Q: The target is acetolactate synthase from Rhodobacterales, possibly just one domain: MTAPDLSAQETAAVALPSGLVVNYLDRIDESPTWRYRYIAPALDEDAVDFAAVAEDMEVLCATHALPQLQHDGRSPERIIVSLMSEKLDFGVMSPEVRQFFESYRVEDNLCIWEVF

The starting design is a 68-residue minibinder: MSKREQYVEVFLKALEELKKEKGIKDLSPQETKNLFLMFVEYVEAKGLDLTDEEMIEEFKKTAKEYIR

This is the structural model for those sequences.
Amino acid sequence: MTAPDLSAQETAAVALPSGLVVNYLDRIDESPTWRYRYIAPALDEDAVDFAAVAEDMEVLCATHALPQLQHDGRSPERIIVSLMSEKLDFGVMSPEVRQFFESYRVEDNLCIWEVF
Amino acid sequence: MSKREQYVEVFLKALEELKKEKGIKDLSPQETKNLFLMFVEYVEAKGLDLTDEEMIEEFKKTAKEYIR
């Protein structure tokens, strides 16, 4: 039995390595790529930088995004994880809102970090 | 050529052109990736049907706003 029994949202929000609290906002279908977007107000704090949240984004891919897509019958080739300090509509660029992105190739049911 | 490969090709060309412009700081690899993925999101969301040349110019404008 491989269907996820838990909402990945709940799991991801509880167990992030840096202690960052995120709220899942939405996902965007750019098949075969999917984007998962999360709001994390603490990103506005100067102490939070990319290195601090890099593991968080991998955990979100592995424990929330990929399991949710698989539960929905999707087979993504790539997942992009986006953290934003406050809600932005998809595609809005605002220099005043911190955003961090990571890209993962999906292989063998794993999120594999990509340079691009 | 896939859409992603087109975006990467355009992005790399735009970066080469930016290196020649004044007022643009050197970007770390992480900052570069962040900007690329943000730009791709922008283009995808707007449904822009841009030529490669137009995408290069849009990316360069975006980079200037974010790295100064």
């Amino acid at each position: 039995m491989t269907a996820p029994d838990l909402s990945a949202q709940e799991t991801a929000a509880v167990a992030l390595p840096s202690g960052l609290v995120v709220n899942y906002l939405d996902r965007i279908d750019e098949s075969p790529t999917w984007r998962y977007r999360y709001i994390a107000p603490a990103l506005d704090e100067d102490a939070v930088d990319f290195a601090a949240v890099a593991e968080d984004m991998e955990v979100l891919c592995a424990t929330h995004a990929l399991p949710q897509l698989q539960h929905d019958g999707r087979s993504p080739e790539r997942i992009i994880v986006s953290l934003m300090s406050e809600k932005l509509d998809f595609g809005v660029m605002s220099p005043e809102v911190r955003q961090f992105f990571e890209s993962y190739r999906v292989e063998d049911n794993l999120c594999i970090w990509e340079v691009f | 050529m896939s859409k992603r490969e087109q975006y990467v090709e355009v992005f790399l060309k735009a970066l080469e052109e930016l290196k020649k412009e004044k007022g643009i700081k050197d970007l770390s690899p992480q900052e570069t990736k962040n900007l690329f993925l943000m730009f791709v999101e922008y283009v995808e969301a707007k449904g822009l049907d841009l030529t490669d040349e137009e995408m290069i110019e849009e990316f360069k404008k975006t980079a200037k706003e974010y790295i100064r």

How does it sit?

A: The binder's second helix lies across the target's strands, around Arg35, Phe101 and Glu102. Its first helix meets the target's terminal Phe116, and its third meets the loop around Met93. All structures and binding effects here are computed, not measured, and may be mistaken.

Q: The first mutant changes binder arginine 4 to leucine and glutamate 41 to lysine. Arg4 pairs with target Glu114 beside Arg78, and Glu41 with target Arg35. What happens?

A: Predicted affinity decreases sharply, and no reliable pose emerges. Lysine facing Arg35 probably turns attraction into repulsion, though either substitution could contribute.

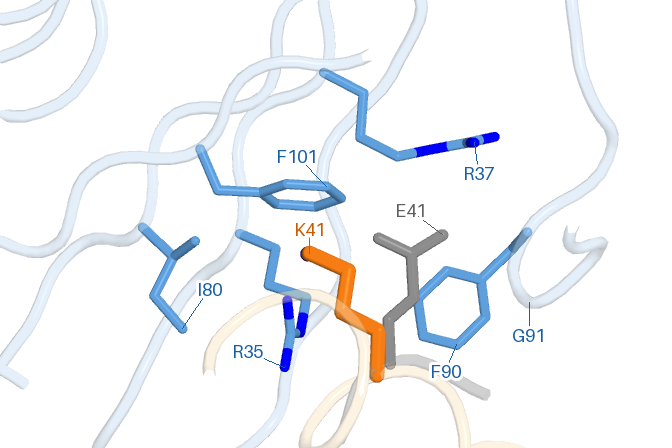
Glutamate 41 to lysine, overlaid on the parent's pose near target Arg35 and Arg37, with the old side chain gray, the new orange and target residues blue. Dashes in these pictures mark polar contacts in a single prediction; the text counts only contacts that most of the models share.

Q: What about methionine 38 to glutamate with glutamate 41 to tyrosine? Met38 rests on target Met93 and Phe101.

A: This mutant ranks far lower and cannot be placed with confidence. Putting charge against a greasy patch and giving up the Arg35 salt bridge are both plausible costs.

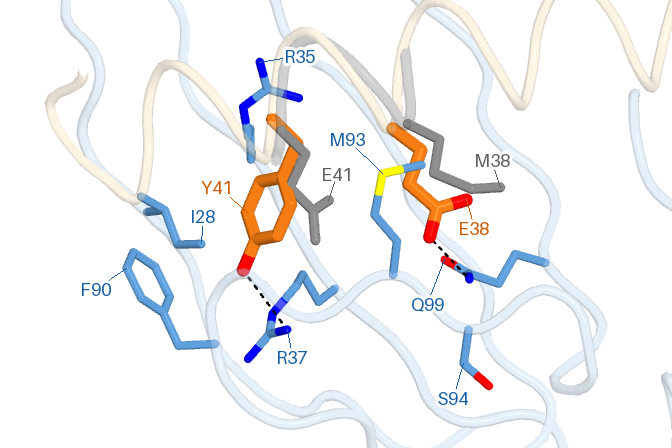
Methionine 38 to glutamate and glutamate 41 to tyrosine, with target Arg35, Phe90 and Met93.

Q: Leucine 37 lies against target Phe101 and Glu102. How does leucine 37 to lysine fare?

A: Computed binding goes down, and the pose is uncertain. Despite the nearby glutamate, this site seems to prefer a hydrophobic side chain.

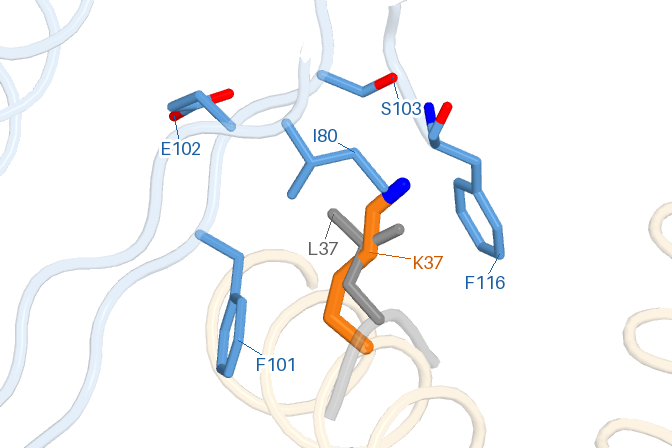
Leucine 37 to lysine, with target Ile80, Phe101 and Glu102.

Q: Binder Arg4 and Glu44 sit near like charges, target Arg78 and Glu30 respectively. What of arginine 4 to glutamate with glutamate 44 to lysine?

A: The ranking hardly moves. Both new residues form salt bridges with those neighbors, but the Glu114 pairing disappears and Lys44 approaches target Arg35, so gains and losses may cancel.

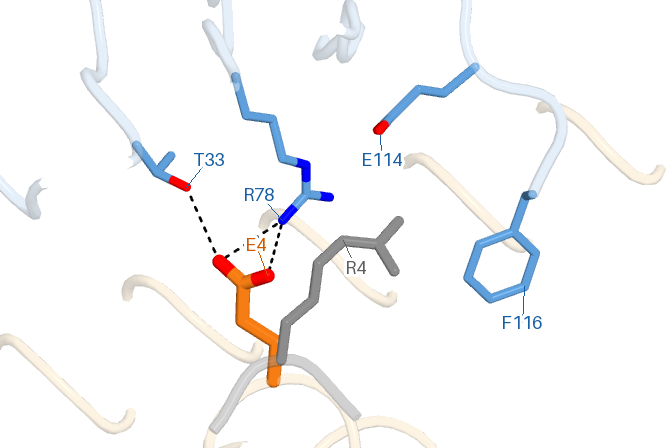
Arginine 4 to glutamate, with target Arg78 and Glu114.

Q: And arginine 4 to phenylalanine with valine 8 to lysine? Val8 touches target Phe116.

A: Predicted affinity increases greatly, making this the parent. Phe4 lies against target Arg78, and Lys8 against Phe116. Binder Leu37 gains contacts with target Ile80 and Arg35, while Glu41 adds a salt bridge to target Arg37. An aromatic ring beside Arg78 may seat the binder better, but the substitutions share the credit.

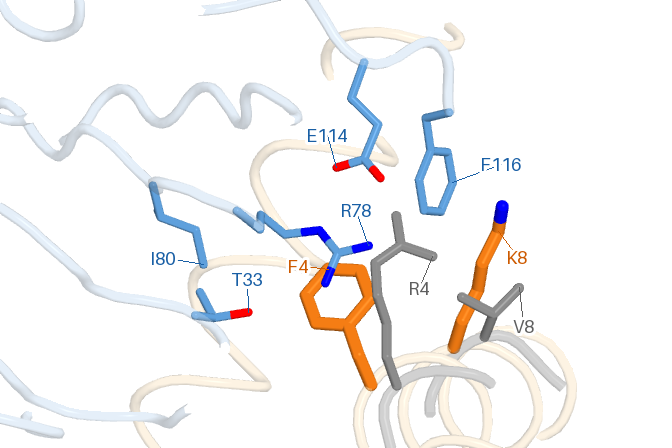
Arginine 4 to phenylalanine and valine 8 to lysine, with target Arg78 and Phe116.

Q: Binder Lys33 pairs with target Glu102 and hydrogen-bonds to the Glu114 backbone, while Glu44 touches target Glu30 and Phe90. What do lysine 33 to aspartate and glutamate 44 to glutamine do?

A: They rank far lower. Gln44 still touches Glu30, but Asp33 loses both polar links and faces Glu102 with a like charge, which is the likelier cause.

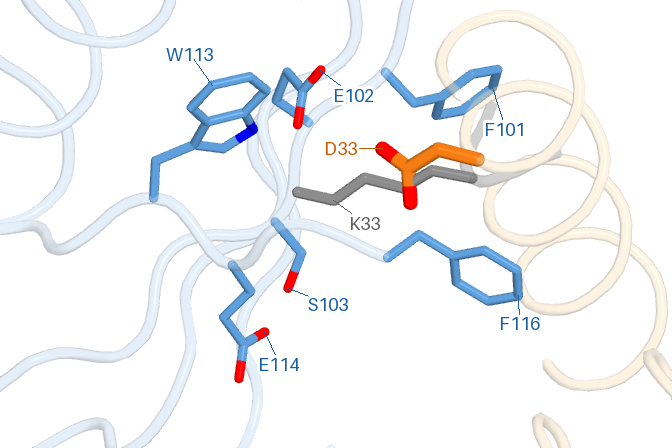
Lysine 33 to aspartate, with target Glu102, Glu114 and Phe116.

Q: What about phenylalanine 39 to leucine, where the ring has no stable contact with the target?

A: Computed binding goes up, and the substitution is kept. Leu39 only grazes target Met93, too little to explain the gain.

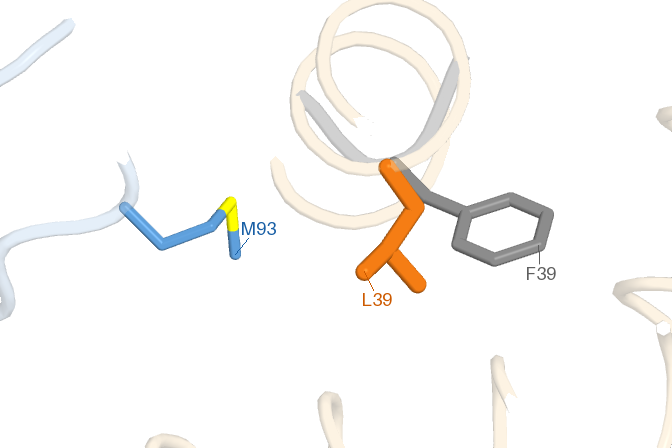
Phenylalanine 39 to leucine, with target Met93.

Q: Next come glutamine 30 to leucine and phenylalanine 36 to tyrosine. The old residues touch target Phe50 and Phe116 respectively.

A: The mutant ranks lower. Both contacts persist, leaving the reason unclear.

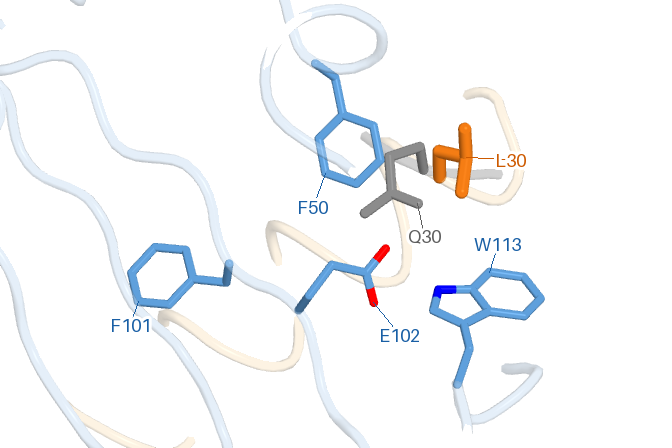
Glutamine 30 to leucine, with target Phe50 and Trp113.

Q: Does phenylalanine 4 to tyrosine matter, given that the ring lies on target Arg78?

A: Predicted affinity is essentially unchanged, so the parent stays. Tyrosine packs there too, suggesting that the hydroxyl adds little.

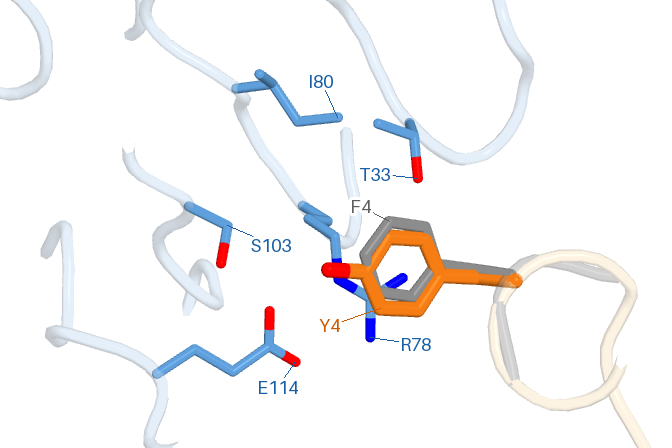
Phenylalanine 4 to tyrosine, with target Arg78 and Ile80.

Q: How about threonine 51 to aspartate and glutamate 65 to proline? Neither old residue steadily touches the target.

A: This pair ranks higher and is carried forward. Asp51, in a binder loop, stays clear, while Pro65 in the third helix just brushes target Pro95. The contacts offer no real explanation.

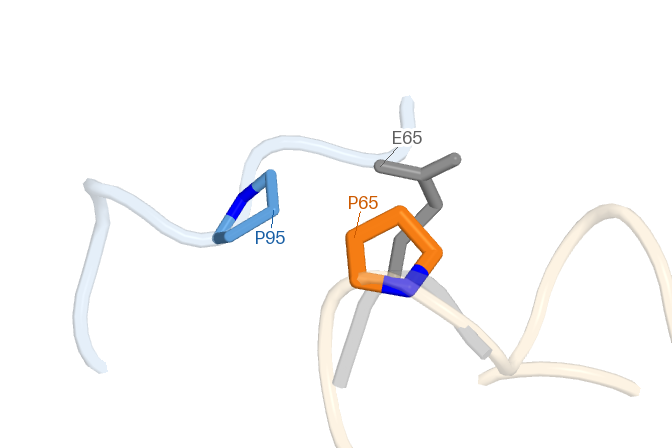
Glutamate 65 to proline, with target Pro95.

Q: Binder Leu37 now packs against target Ile80 and Phe101 through Ser103, and Val40 skims target Glu30 and Arg35. What follows from leucine 37 to methionine with valine 40 to arginine?

A: Computed binding goes down steeply. Met37 keeps Ile80 and Phe101 but loses the other contacts, including a backbone hydrogen bond to Arg35. Arg40 pairs with Glu30 yet sits near the positive Arg35. Poorer fit, repulsion or both may be responsible.

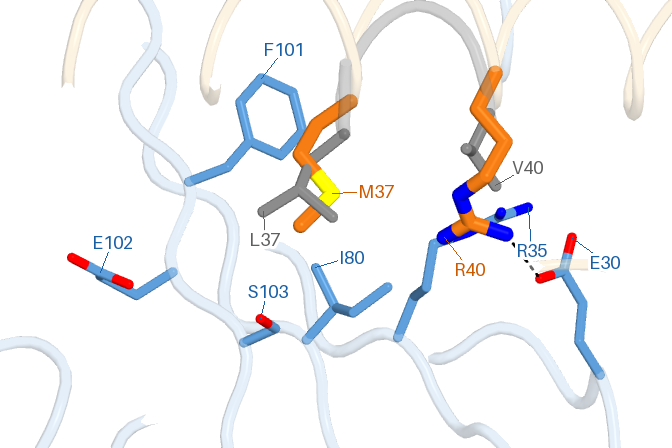
Leucine 37 to methionine and valine 40 to arginine, with target Glu30, Arg35, Ile80 and Phe101.

Q: And asparagine 34 to alanine? Asn34 touches target Phe100 and Phe101, hydrogen-bonding to the latter's backbone.

A: It ranks about level with the parent. Alanine still touches Phe101, so the hydrogen bond appears dispensable.

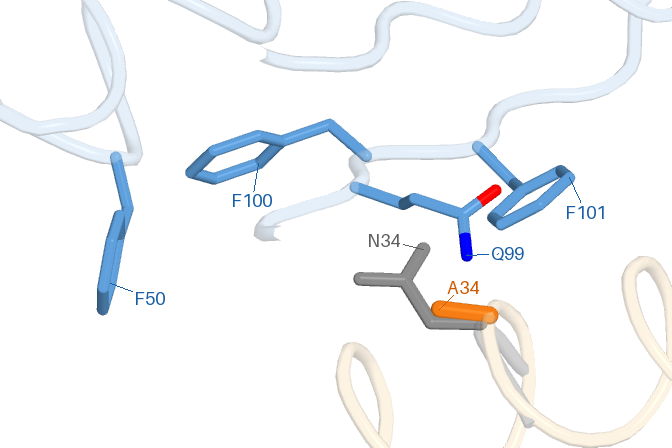
Asparagine 34 to alanine, with target Phe100 and Phe101.

Q: What about proline 29 to arginine with methionine 38 to arginine? Pro29 grazes target Phe116, and Met38 still rests on Met93 and Phe101.

A: Predicted affinity increases, and this becomes the parent. Arg38 retains that packing and hydrogen-bonds to target Gln99, Arg29 skims target Val115 and Phe116, and binder Glu5 gains a salt bridge to target Arg78. Unlike glutamate, arginine may be long enough to cover the greasy patch and hold its charge beyond it, though its contribution is not isolated.

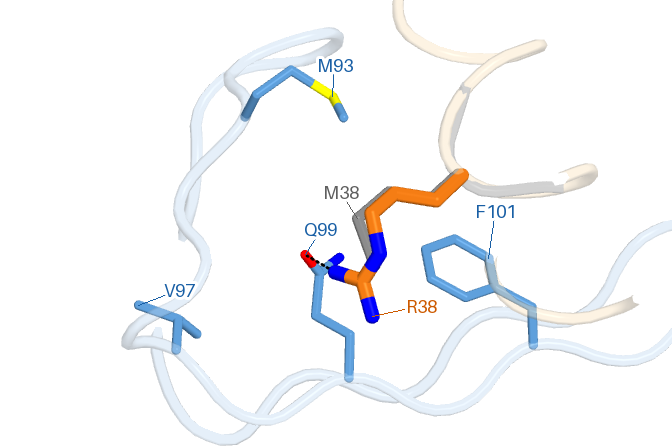
Methionine 38 to arginine, with target Met93, Gln99 and Phe101.

Q: Binder Thr32 touches target Phe116, while Asp49 has no lasting contact. What do threonine 32 to alanine and aspartate 49 to asparagine change?

A: Computed binding holds steady. Ala32 hardly reaches Phe116 and Asn49 stays clear, so neither position seems critical.

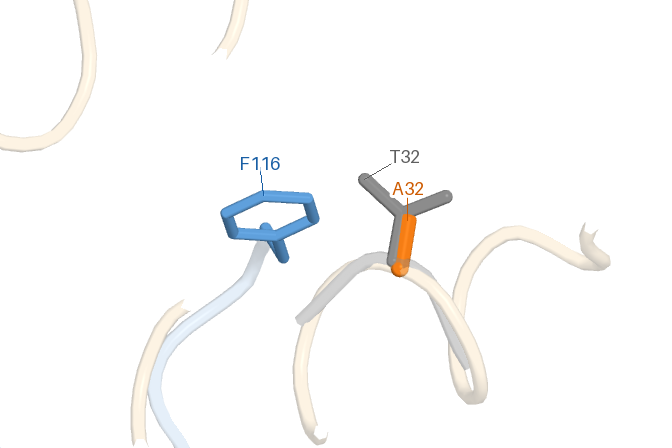
Threonine 32 to alanine, with target Phe116.

Q: Glutamate 31 also lacks a stable target contact. What about glutamate 31 to aspartate?

A: It ranks lower. Asp31 stays off the target too, but binder Asn34 loses its packing on target Phe101. Aspartate suits helices less well and may unsettle this stretch.

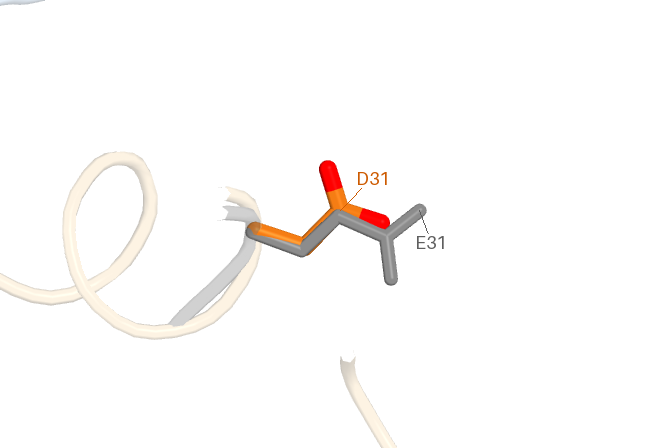
Glutamate 31 to aspartate, with no target residue close enough to draw.

Q: What of lysine 33 to isoleucine and glutamate 41 to isoleucine? Lys33 pairs with target Glu102, and Glu41 with target Arg35 and Arg37.

A: There is a large decrease in predicted affinity. Both isoleucines touch target Phe101, but those salt bridges vanish, and binder Phe11, Leu12 and Thr32 come off target Phe116. Hydrophobic contact apparently cannot replace the charge pairs, even with binder Arg29 now reaching Glu102.

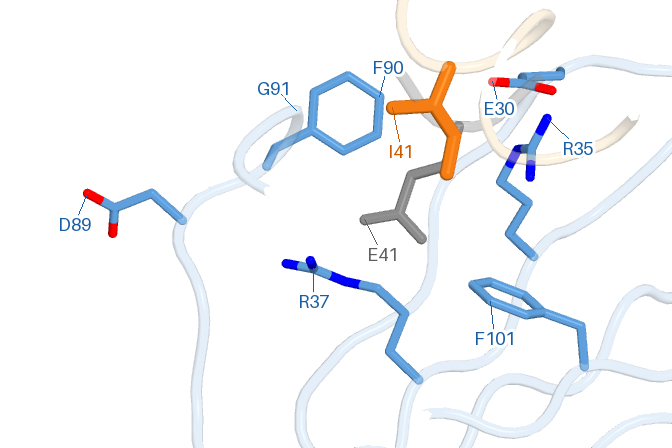
Glutamate 41 to isoleucine, with target Arg35, Arg37, Phe90 and Phe101.

Q: And lysine 61 to glutamate, at a third-helix position without steady target contact?

A: The ranking stays about the same. Glu61 also keeps off the target, which probably makes its charge unimportant.

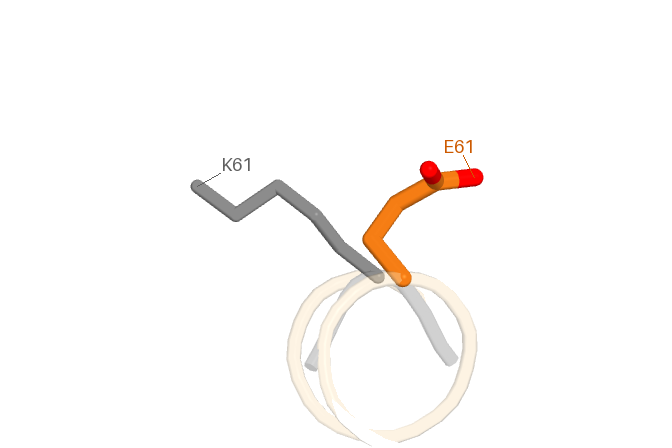
Lysine 61 to glutamate, with no target residue within drawing range.

Q: Binder Phe4 lies on target Arg78, and Arg29 skims target Val115 and Phe116. How do phenylalanine 4 to arginine and arginine 29 to methionine fare?

A: Computed binding goes down a long way. Met29 packs on Phe116, and Arg4 regains target Glu114 but again crowds Arg78. Binder Glu5 loses its Arg78 salt bridge, and Leu37 leaves target Ile80. This fits a preference for a ring at position 4, though Met29 may contribute.

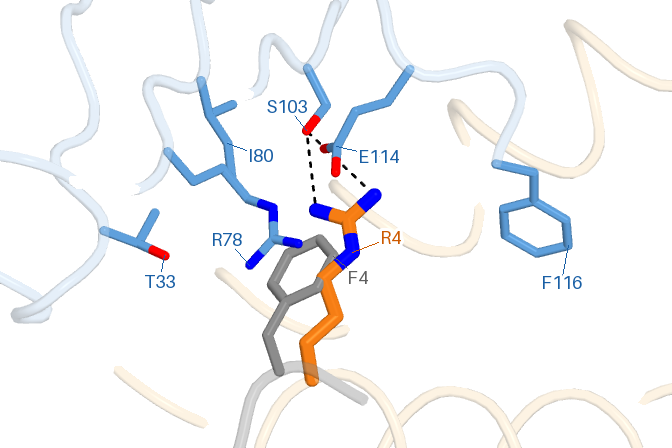
Phenylalanine 4 to arginine, with target Arg78, Ser103 and Glu114.

Q: Which design ranks highest overall?

A: The parent carrying Phe4, Lys8, Arg29, Arg38, Leu39, Asp51 and Pro65 ranks far higher than the start, with a confidently predicted interface: MSKFEQYKEVFLKALEELKKEKGIKDLSRQETKNLFLRLVEYVEAKGLDLDDEEMIEEFKKTAKPYIR

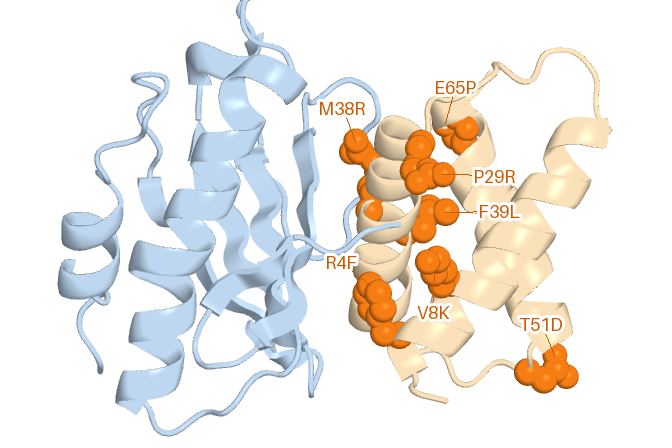
The final complex, with the target pale blue, the binder pale orange and side chains that differ from the start as orange spheres.

Q: What does this target want from a binder?

A: The predictions favor a second helix with lysine at 33 for target Glu102, leucine at 37 against target Ile80 and Phe101, and glutamate at 41 for target Arg35 and Arg37. At 38 they favor a long side chain over target Met93, with arginine also reaching Gln99. In the first helix, they favor phenylalanine or tyrosine at 4 against target Arg78, alongside Lys8, which joins binder Phe11, Leu12 and Phe36 around target Phe116. Leu39 and the Asp51–Pro65 pair help for less evident reasons, while positions 32, 34, 49 and 61 tolerate the substitutions tried.

They disfavor lysine at 37 and aspartate at 31. Judging from paired substitutions, they also argue against removing or reversing the charges at 33 and 41, returning arginine to 4, and combining Met37 with Arg40 or Leu30 with Tyr36. Extra salt bridges alone do not ensure higher predicted affinity, especially where a new charge also lands beside a like one.